# Tuning a nanobody against a YjbQ family protein

The nanobody covered an acidic loop and short helix on a YjbQ family protein from Thermoprotei, along with a neighbouring phenylalanine. Nothing was measured at the bench: all structures and outcomes here were computed predictions.

Target: MPNVLEIPMKGEYDVYDITHEISKYAKENNVQNGIIIVYSKDPLVRFITIEYDADLLLDFKKLLSEIAGDNRFLKASILSPSITIPVINGRLELGSFQQIVVLDLNEREGTRKICFLAVEY

Starting nanobody: QVQLVESGGGLVRTGGSLRLSCAASGSDFSDYAFKWYRQAPGLQREWIATIGRSGRPLYASSVEGRFTGSRENEETVYLYLNNLEPEDTAVYYCEVGPYGSPESYWGQGTQVTVSS

Here is the predicted structure of the unmutated complex.
Amino acid sequence: MPNVLEIPMKGEYDVYDITHEISKYAKENNVQNGIIIVYSKDPLVRFITIEYDADLLLDFKKLLSEIAGDNRFLKASILSPSITIPVINGRLELGSFQQIVVLDLNEREGTRKICFLAVEY
Amino acid sequence: QVQLVESGGGLVRTGGSLRLSCAASGSDFSDYAFKWYRQAPGLQREWIATIGRSGRPLYASSVEGRFTGSRENEETVYLYLNNLEPEDTAVYYCEVGPYGSPESYWGQGTQVTVSS
Repeated sequence: MPNVLEIPMKGEYDVYDITHEISKYAKENNVQNGIIIVYSKDPLVRFITIEYDADLLLDFKKLLSEIAGDNRFLKASILSPSITIPVINGRLELGSFQQIVVLDLNEREGTRKICFLAVEY
Repeated sequence: QVQLVESGGGLVRTGGSLRLSCAASGSDFSDYAFKWYRQAPGLQREWIATIGRSGRPLYASSVEGRFTGSRENEETVYLYLNNLEPEDTAVYYCEVGPYGSPESYWGQGTQVTVSS
């Protein structure tokens, strides 16, 4: 069954590194070899794999505005509502300098719901 | 050749504090980001903090509020460890890499041990 994590976020392009919570979910569910699907039904909550570096994240936000202007739903349309993370021998298969980041495109602060689902081999 | 040296580890009681240092040499680091990781025995290495070229830190949720990163200059960063718990016992590593590149360099690590 999917686990649901509720994260208070500020809106206005707030970011949250969710990598630790994914690792915790994998450990609690004893996922050794498989995948973890992370997703949200909120149309303005999106996922990226990026280095959690304030300078890079600022550049990323500028890139979104260059591509899509002021339309938050257009920005959301070019980003993923879900992300899939392989687990091999109990470890997340992430590259160097990579974190799994939740991007909050909502205008106002609030609680965002992030869902986890494991599929084992 | 790029070299990183971590220092400042040691034995401290629960609730105590330490300051870790990472000193880089062998290049111009003005466009590099520094990262802190830790690894407890038998566990996967855990990212803790990134201190980018601007010096603005970001933290993993597991340490936010207790750990503070800072950048003294292009070559030196610190990690202040406060309110330490036995679960913080690990080897702490520094990694440095150029902005926007997968290239990176690692130090040898510094041991932090928190006694109850």

Numbering runs sequentially along each chain, without an antibody scheme. Each design changed the incumbent, the best nanobody so far, and was compared with it.

## 1. Glycine 97 to arginine

Gly97, in the binder's CDR3 loop, only grazed target Phe97. With arginine there, predicted binding was much higher, and this design became the incumbent. Arg97 formed a salt bridge with target Glu51 and lay against Phe97, probably because its long stem and charged tip suited both. Binder Tyr99 also shifted from target Asp55 and Leu56 to Asp53.

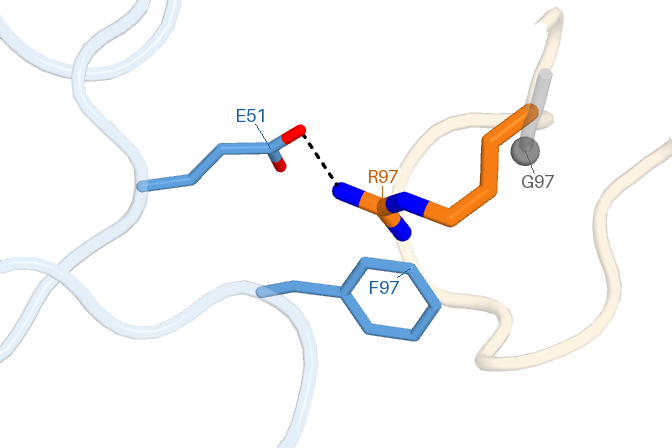
Glycine 97 to arginine beside target Glu51 and Phe97, with old side chains gray, new ones orange and target residues blue. Here and below, any dashes link polar atoms that lie close in one sampled model; only those that persist from model to model count as bonds in the text.

## 2. Leucine 58 to glycine, tyrosine 99 to leucine

Leu58, in CDR2, rested on target Tyr52, Asp53 and Ala54, while Tyr99 hydrogen-bonded to Asp53. The variant was predicted to associate far less readily and was dropped. It had no reliable placement; lost packing, the lost hydrogen bond or both could have been responsible.

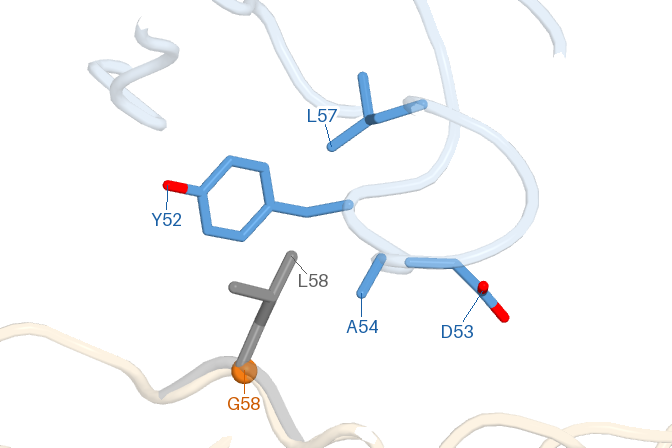
Leucine 58 to glycine, overlaid on the earlier pose near target Tyr52, Asp53 and Ala54.

## 3. Tyrosine 99 to tryptophan

Tyr99 both leaned on target Asp53 and hydrogen-bonded to it. Predicted affinity declined sharply, so the incumbent stayed. No dependable complex emerged. In these surroundings, a larger ring without the hydroxyl may have been unable to take over tyrosine's role.

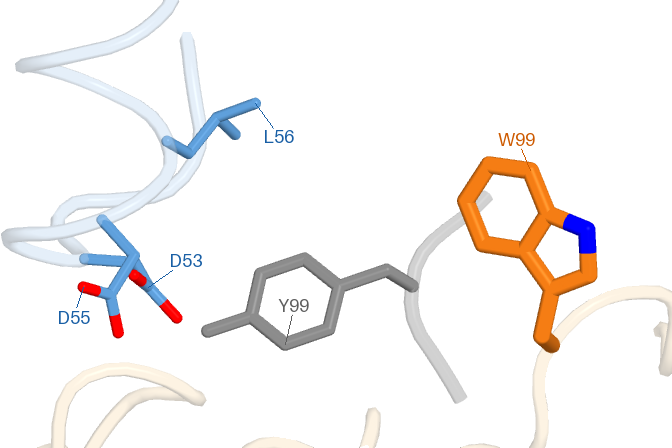
Tyrosine 99 to tryptophan, overlaid on the earlier pose near target Asp53, Asp55 and Leu56.

## 4. Lysine 35 to tyrosine, tyrosine 99 to histidine

Lys35, in CDR1, made a salt bridge with target Glu51, and Tyr99 held Asp53. For this pair, modelled binding was far lower, and neither change was kept. The docking was uncertain, perhaps because two polar anchors were disturbed together.

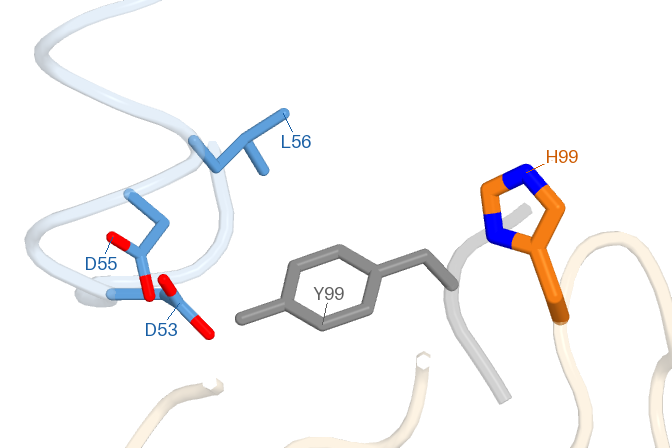
Tyrosine 99 to histidine, overlaid on the earlier pose near target Asp53, Asp55 and Leu56.

## 5. Tyrosine 99 to leucine

This change alone replaced the ring touching target Asp53. The variant was expected to associate much less readily and was discarded. Leu99 found no lasting partner, and binder Arg97 lost its bridge to Glu51, suggesting that tyrosine had helped position the loop. This change could by itself have accounted for design 2.

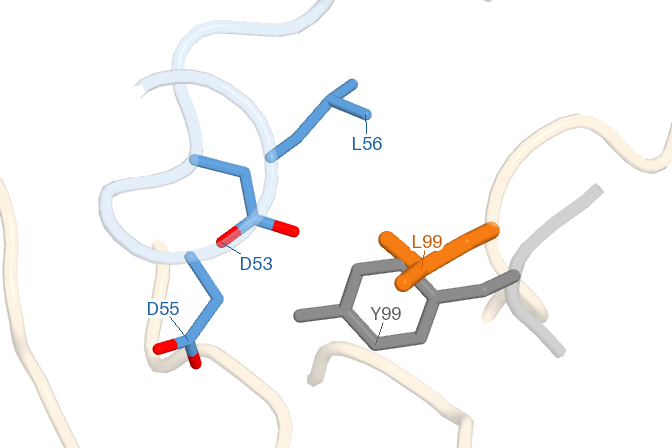
Tyrosine 99 to leucine near target Asp53, Asp55 and Leu56.

## 6. Glycine 52 to aspartate, serine 54 to aspartate

In CDR2, Gly52 brushed target Asp53 and Asp55, while Ser54 hydrogen-bonded to Asp55 through backbone and side chain. Computed affinity fell steeply, leaving the incumbent in place. No convincing pose was found. The added carboxylates plausibly repelled the acidic patch, though crowding was also possible.

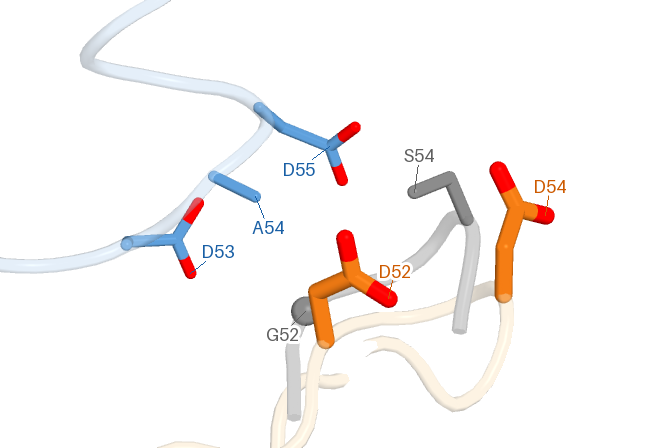
Glycine 52 and serine 54 to aspartate near target Asp53, Ala54 and Asp55.

## 7. Alanine 33 to serine, glutamate 95 to leucine

Ala33 (CDR1) scarcely reached target Asp53, and Glu95 (CDR3) only skimmed Phe97. Predicted binding was higher, making this the incumbent. Ser33 hydrogen-bonded to Asp53, while binder Tyr99 left that residue for Leu56 and Asp59. Leu95 packed against Phe97, as did binder Lys35. A hydroxyl facing an acid and a hydrocarbon facing a ring both made chemical sense, but their shares could not be separated.

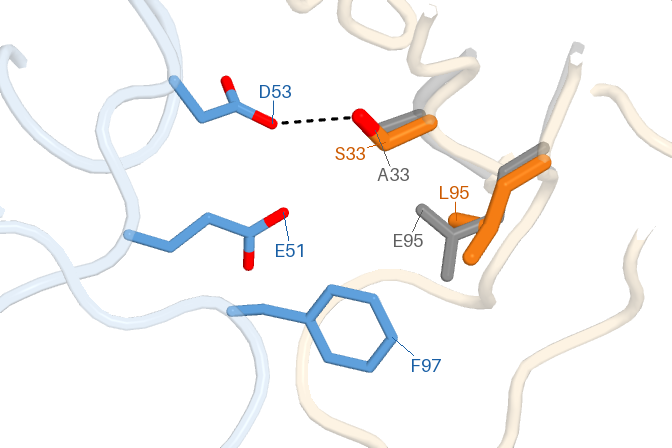
Alanine 33 to serine and glutamate 95 to leucine near target Glu51, Asp53 and Phe97.

## 8. Proline 57 to valine, tyrosine 99 to tryptophan

Pro57, in CDR2, had no stable target contact; Tyr99 now touched target Leu56 and hydrogen-bonded to Asp59. This variant was predicted to associate more readily and took over as incumbent. Val57 stayed off the target, while Trp99 covered Asp55 and Leu56. Binder Arg56 gained a salt bridge to Asp55, although Ser33 lost its hydrogen bond.

Tryptophan had fared badly in design 3. It may have fitted once position 99 no longer held Asp53, or valine may have helped by relaxing CDR2.

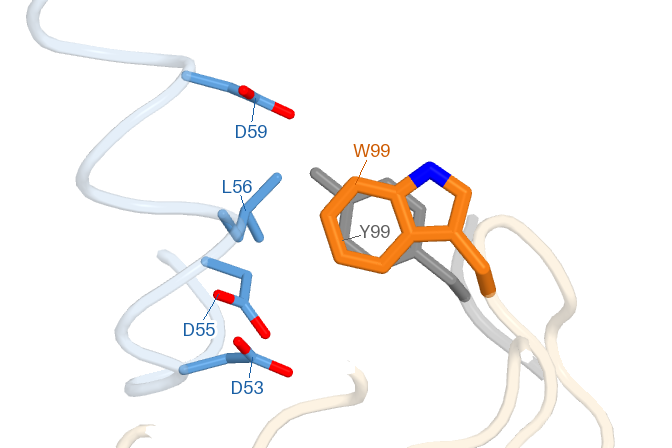
Tyrosine 99 to tryptophan near target Asp55, Leu56 and Asp59.

## 9. Leucine 58 to histidine, serine 104 to methionine

Leu58 lay across target Tyr52, Asp53 and Ala54, and Ser104 (CDR3) touched Phe97. Modelled affinity declined greatly, and the pair was rejected. His58 kept Tyr52 and Ala54 but lost Asp53, while Met104 still met Phe97. Such a small difference in contacts did not explain the drop.

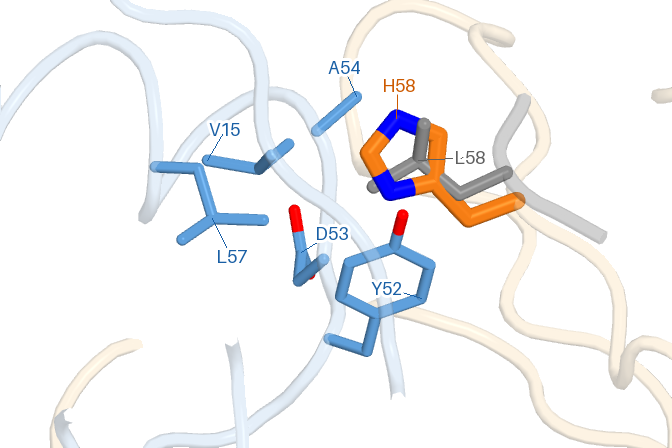
Leucine 58 to histidine near target Tyr52, Asp53 and Ala54.

## 10. Glycine 52 to arginine, leucine 95 to glutamine

Gly52 sat lightly against target Asp53 and Asp55, and Leu95 against Phe97. Predicted binding was much lower, so the incumbent remained. The complex could not be placed with confidence. Arginine may have been too bulky despite its complementary charge, or glutamine too polar for the ring.

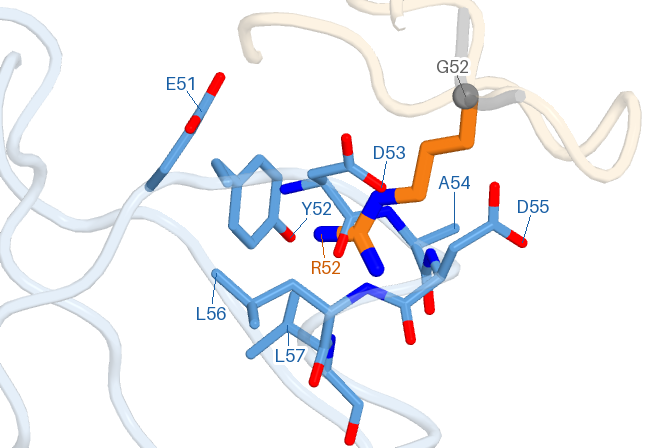
Glycine 52 to arginine, overlaid on the earlier pose near target Asp53, Ala54 and Asp55.

## 11. Aspartate 31 to asparagine

Asp31, in CDR1, had no persistent partner on the target. The variant was expected to associate about as readily as the incumbent, which was retained. Asn31 made no lasting contact either, so the lost charge was probably too distant to matter.

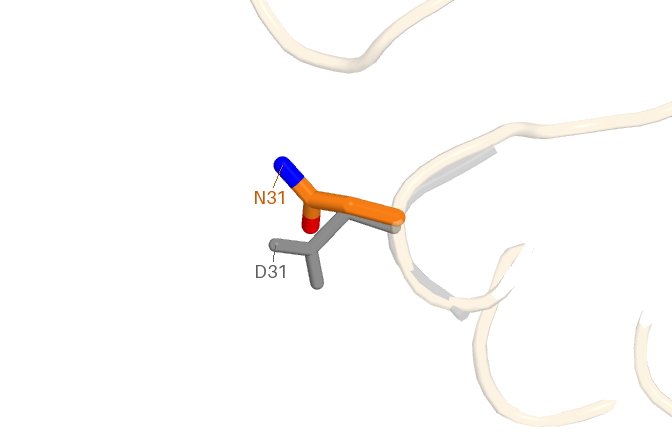
Aspartate 31 to asparagine, with no target residue near enough to draw.

## 12. Lysine 35 to tyrosine

Lys35 bridged to target Glu51 and rested on Phe97. Computed affinity dropped heavily, and lysine was kept. No trustworthy pose remained. Isolating this change from design 4 suggested that a bulky, neutral ring could not replace a flexible cation beside Glu51.

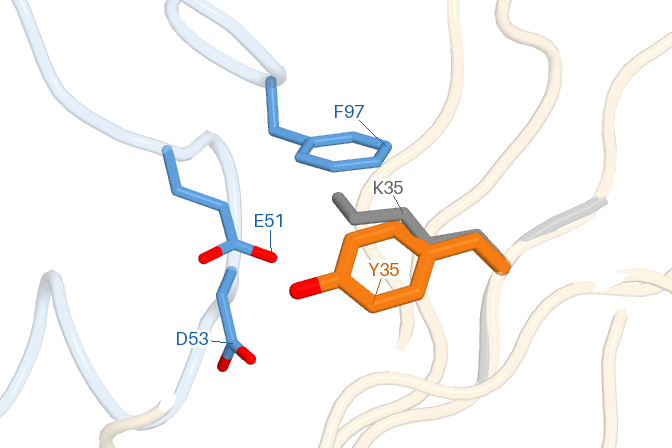
Lysine 35 to tyrosine, overlaid on the earlier pose near target Glu51 and Phe97.

## 13. Arginine 97 to glycine, tryptophan 99 to tyrosine

Arg97 engaged target Glu51 and Phe97; Trp99 covered Asp55 and Leu56. With both reverted, predicted binding was lower, and the incumbent stood. Gly97 lost hold of the target. Tyr99 kept the packing and hydrogen-bonded to Asp59 and the Asp55 backbone, while binder Arg53 bridged to Asp59. Given design 1, losing arginine was the likelier cost.

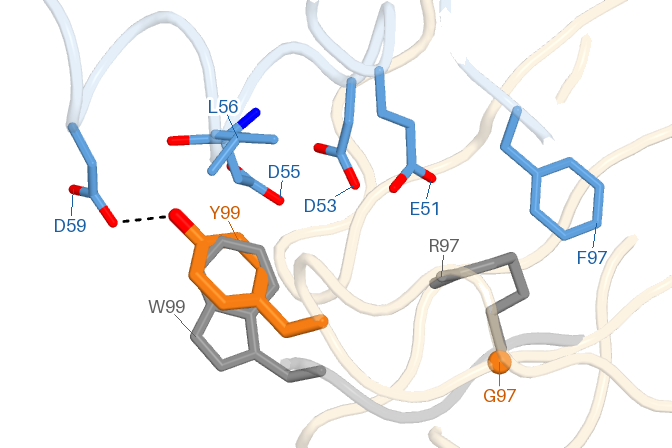
Arginine 97 to glycine and tryptophan 99 to tyrosine near target Glu51, Asp55, Leu56, Asp59 and Phe97.

## 14. Aspartate 31 to asparagine, serine 101 to lysine

Neither Asp31 nor CDR3's Ser101 consistently touched the target. The variant was predicted to associate about as readily, and the incumbent carried on. Both replacements also lacked stable partners, suggesting that extra positive charge did little away from the interface.

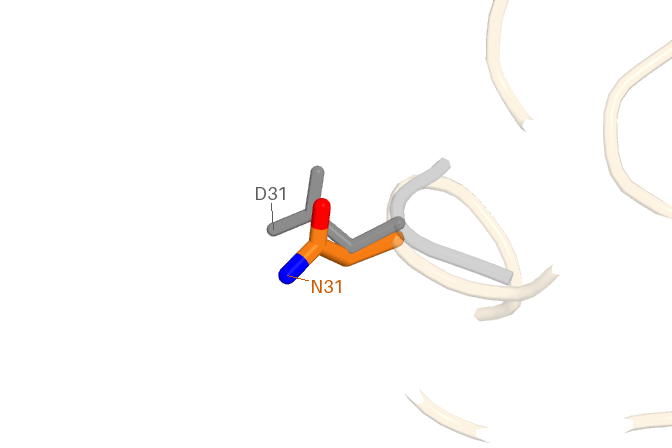
Aspartate 31 to asparagine, with no target residue within drawing range.

## 15. Serine 54 to glycine

Ser54 gripped target Asp55 with backbone and side-chain hydrogen bonds. Modelled affinity declined, so serine stayed. Gly54 hardly touched Asp55, and gains elsewhere, including a bridge from binder Arg53 to Asp55, apparently failed to compensate. Serine probably supplied both a hydroxyl and a steadier turn.

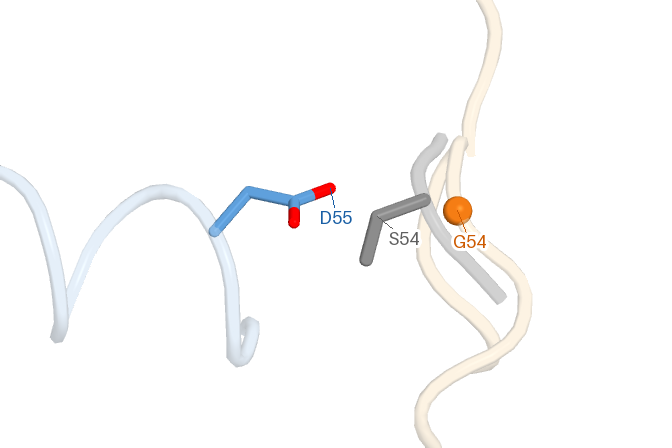
Serine 54 to glycine beside target Asp55.

## 16. Glycine 52 to glutamate

Gly52 made only glancing contact with target Asp53 and Asp55. For glutamate, predicted binding was far lower, and the change was discarded. No reliable arrangement emerged. The side chain likely brought both bulk and repulsion into a narrow gap.

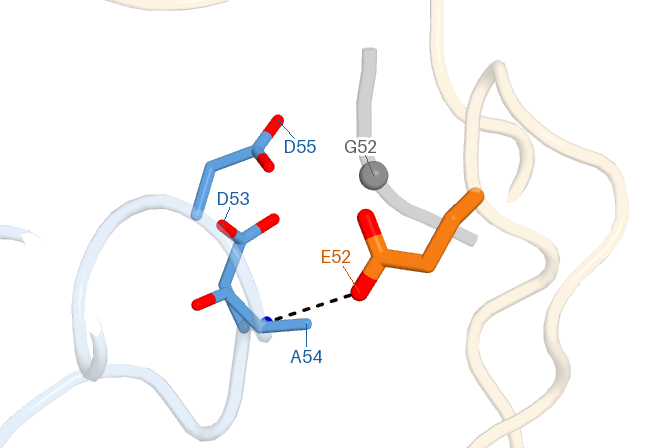
Glycine 52 to glutamate near target Asp53, Ala54 and Asp55.

## 17. Glycine 52 to lysine, arginine 56 to glycine

Gly52 bordered target Asp53 and Asp55, while CDR2's Arg56 lay on Ala54 and bridged to Asp55. The variant was expected to associate far less readily and was set aside. Its placement was again doubtful. Losing the bridge may have contributed, but poor results with either charge at position 52 hinted at a shortage of room.

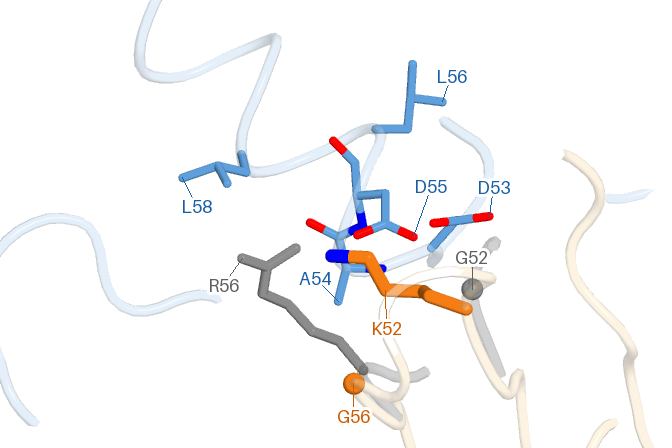
Glycine 52 to lysine and arginine 56 to glycine, overlaid on the earlier pose near target Asp53, Ala54 and Asp55.

## What the predictions favored

Design 8 was best overall, with a confidently modelled interface and much stronger predicted binding than the start. It carried Ser33, Val57, Leu95, Arg97 and Trp99.

Final nanobody: QVQLVESGGGLVRTGGSLRLSCAASGSDFSDYSFKWYRQAPGLQREWIATIGRSGRVLYASSVEGRFTGSRENEETVYLYLNNLEPEDTAVYYCLVRPWGSPESYWGQGTQVTVSS

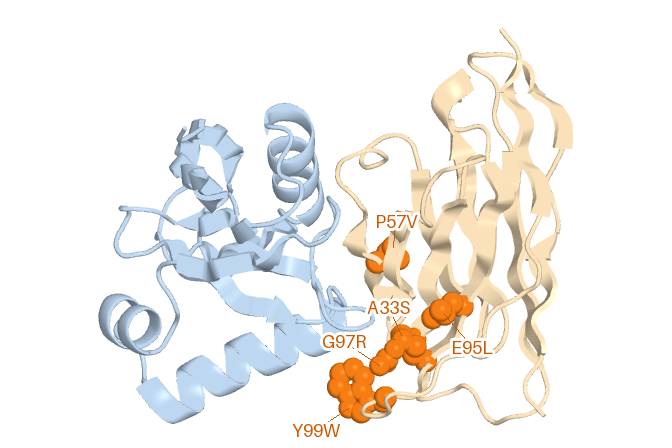
The final complex, with the target pale blue, the binder pale orange and changed side chains as orange spheres.

The predictions favored long, positive side chains at binder positions 35 and 97, reaching target Glu51 while flanking Phe97 alongside Leu95. Target Asp55 was served by the binder's Ser54 hydroxyl, the Arg53 backbone and the Arg56 charge, with Leu58 covering target Tyr52 to Ala54. Binder position 99 did best with a large aromatic ring, tyrosine or tryptophan depending on its surroundings.

The models argued against replacing binder Gly52 with a charged side chain, adding acids opposite the target's aspartates, or giving up the Glu51 salt bridges. Charge changes at binder positions 31 and 101, off the interface, offered no predicted gain.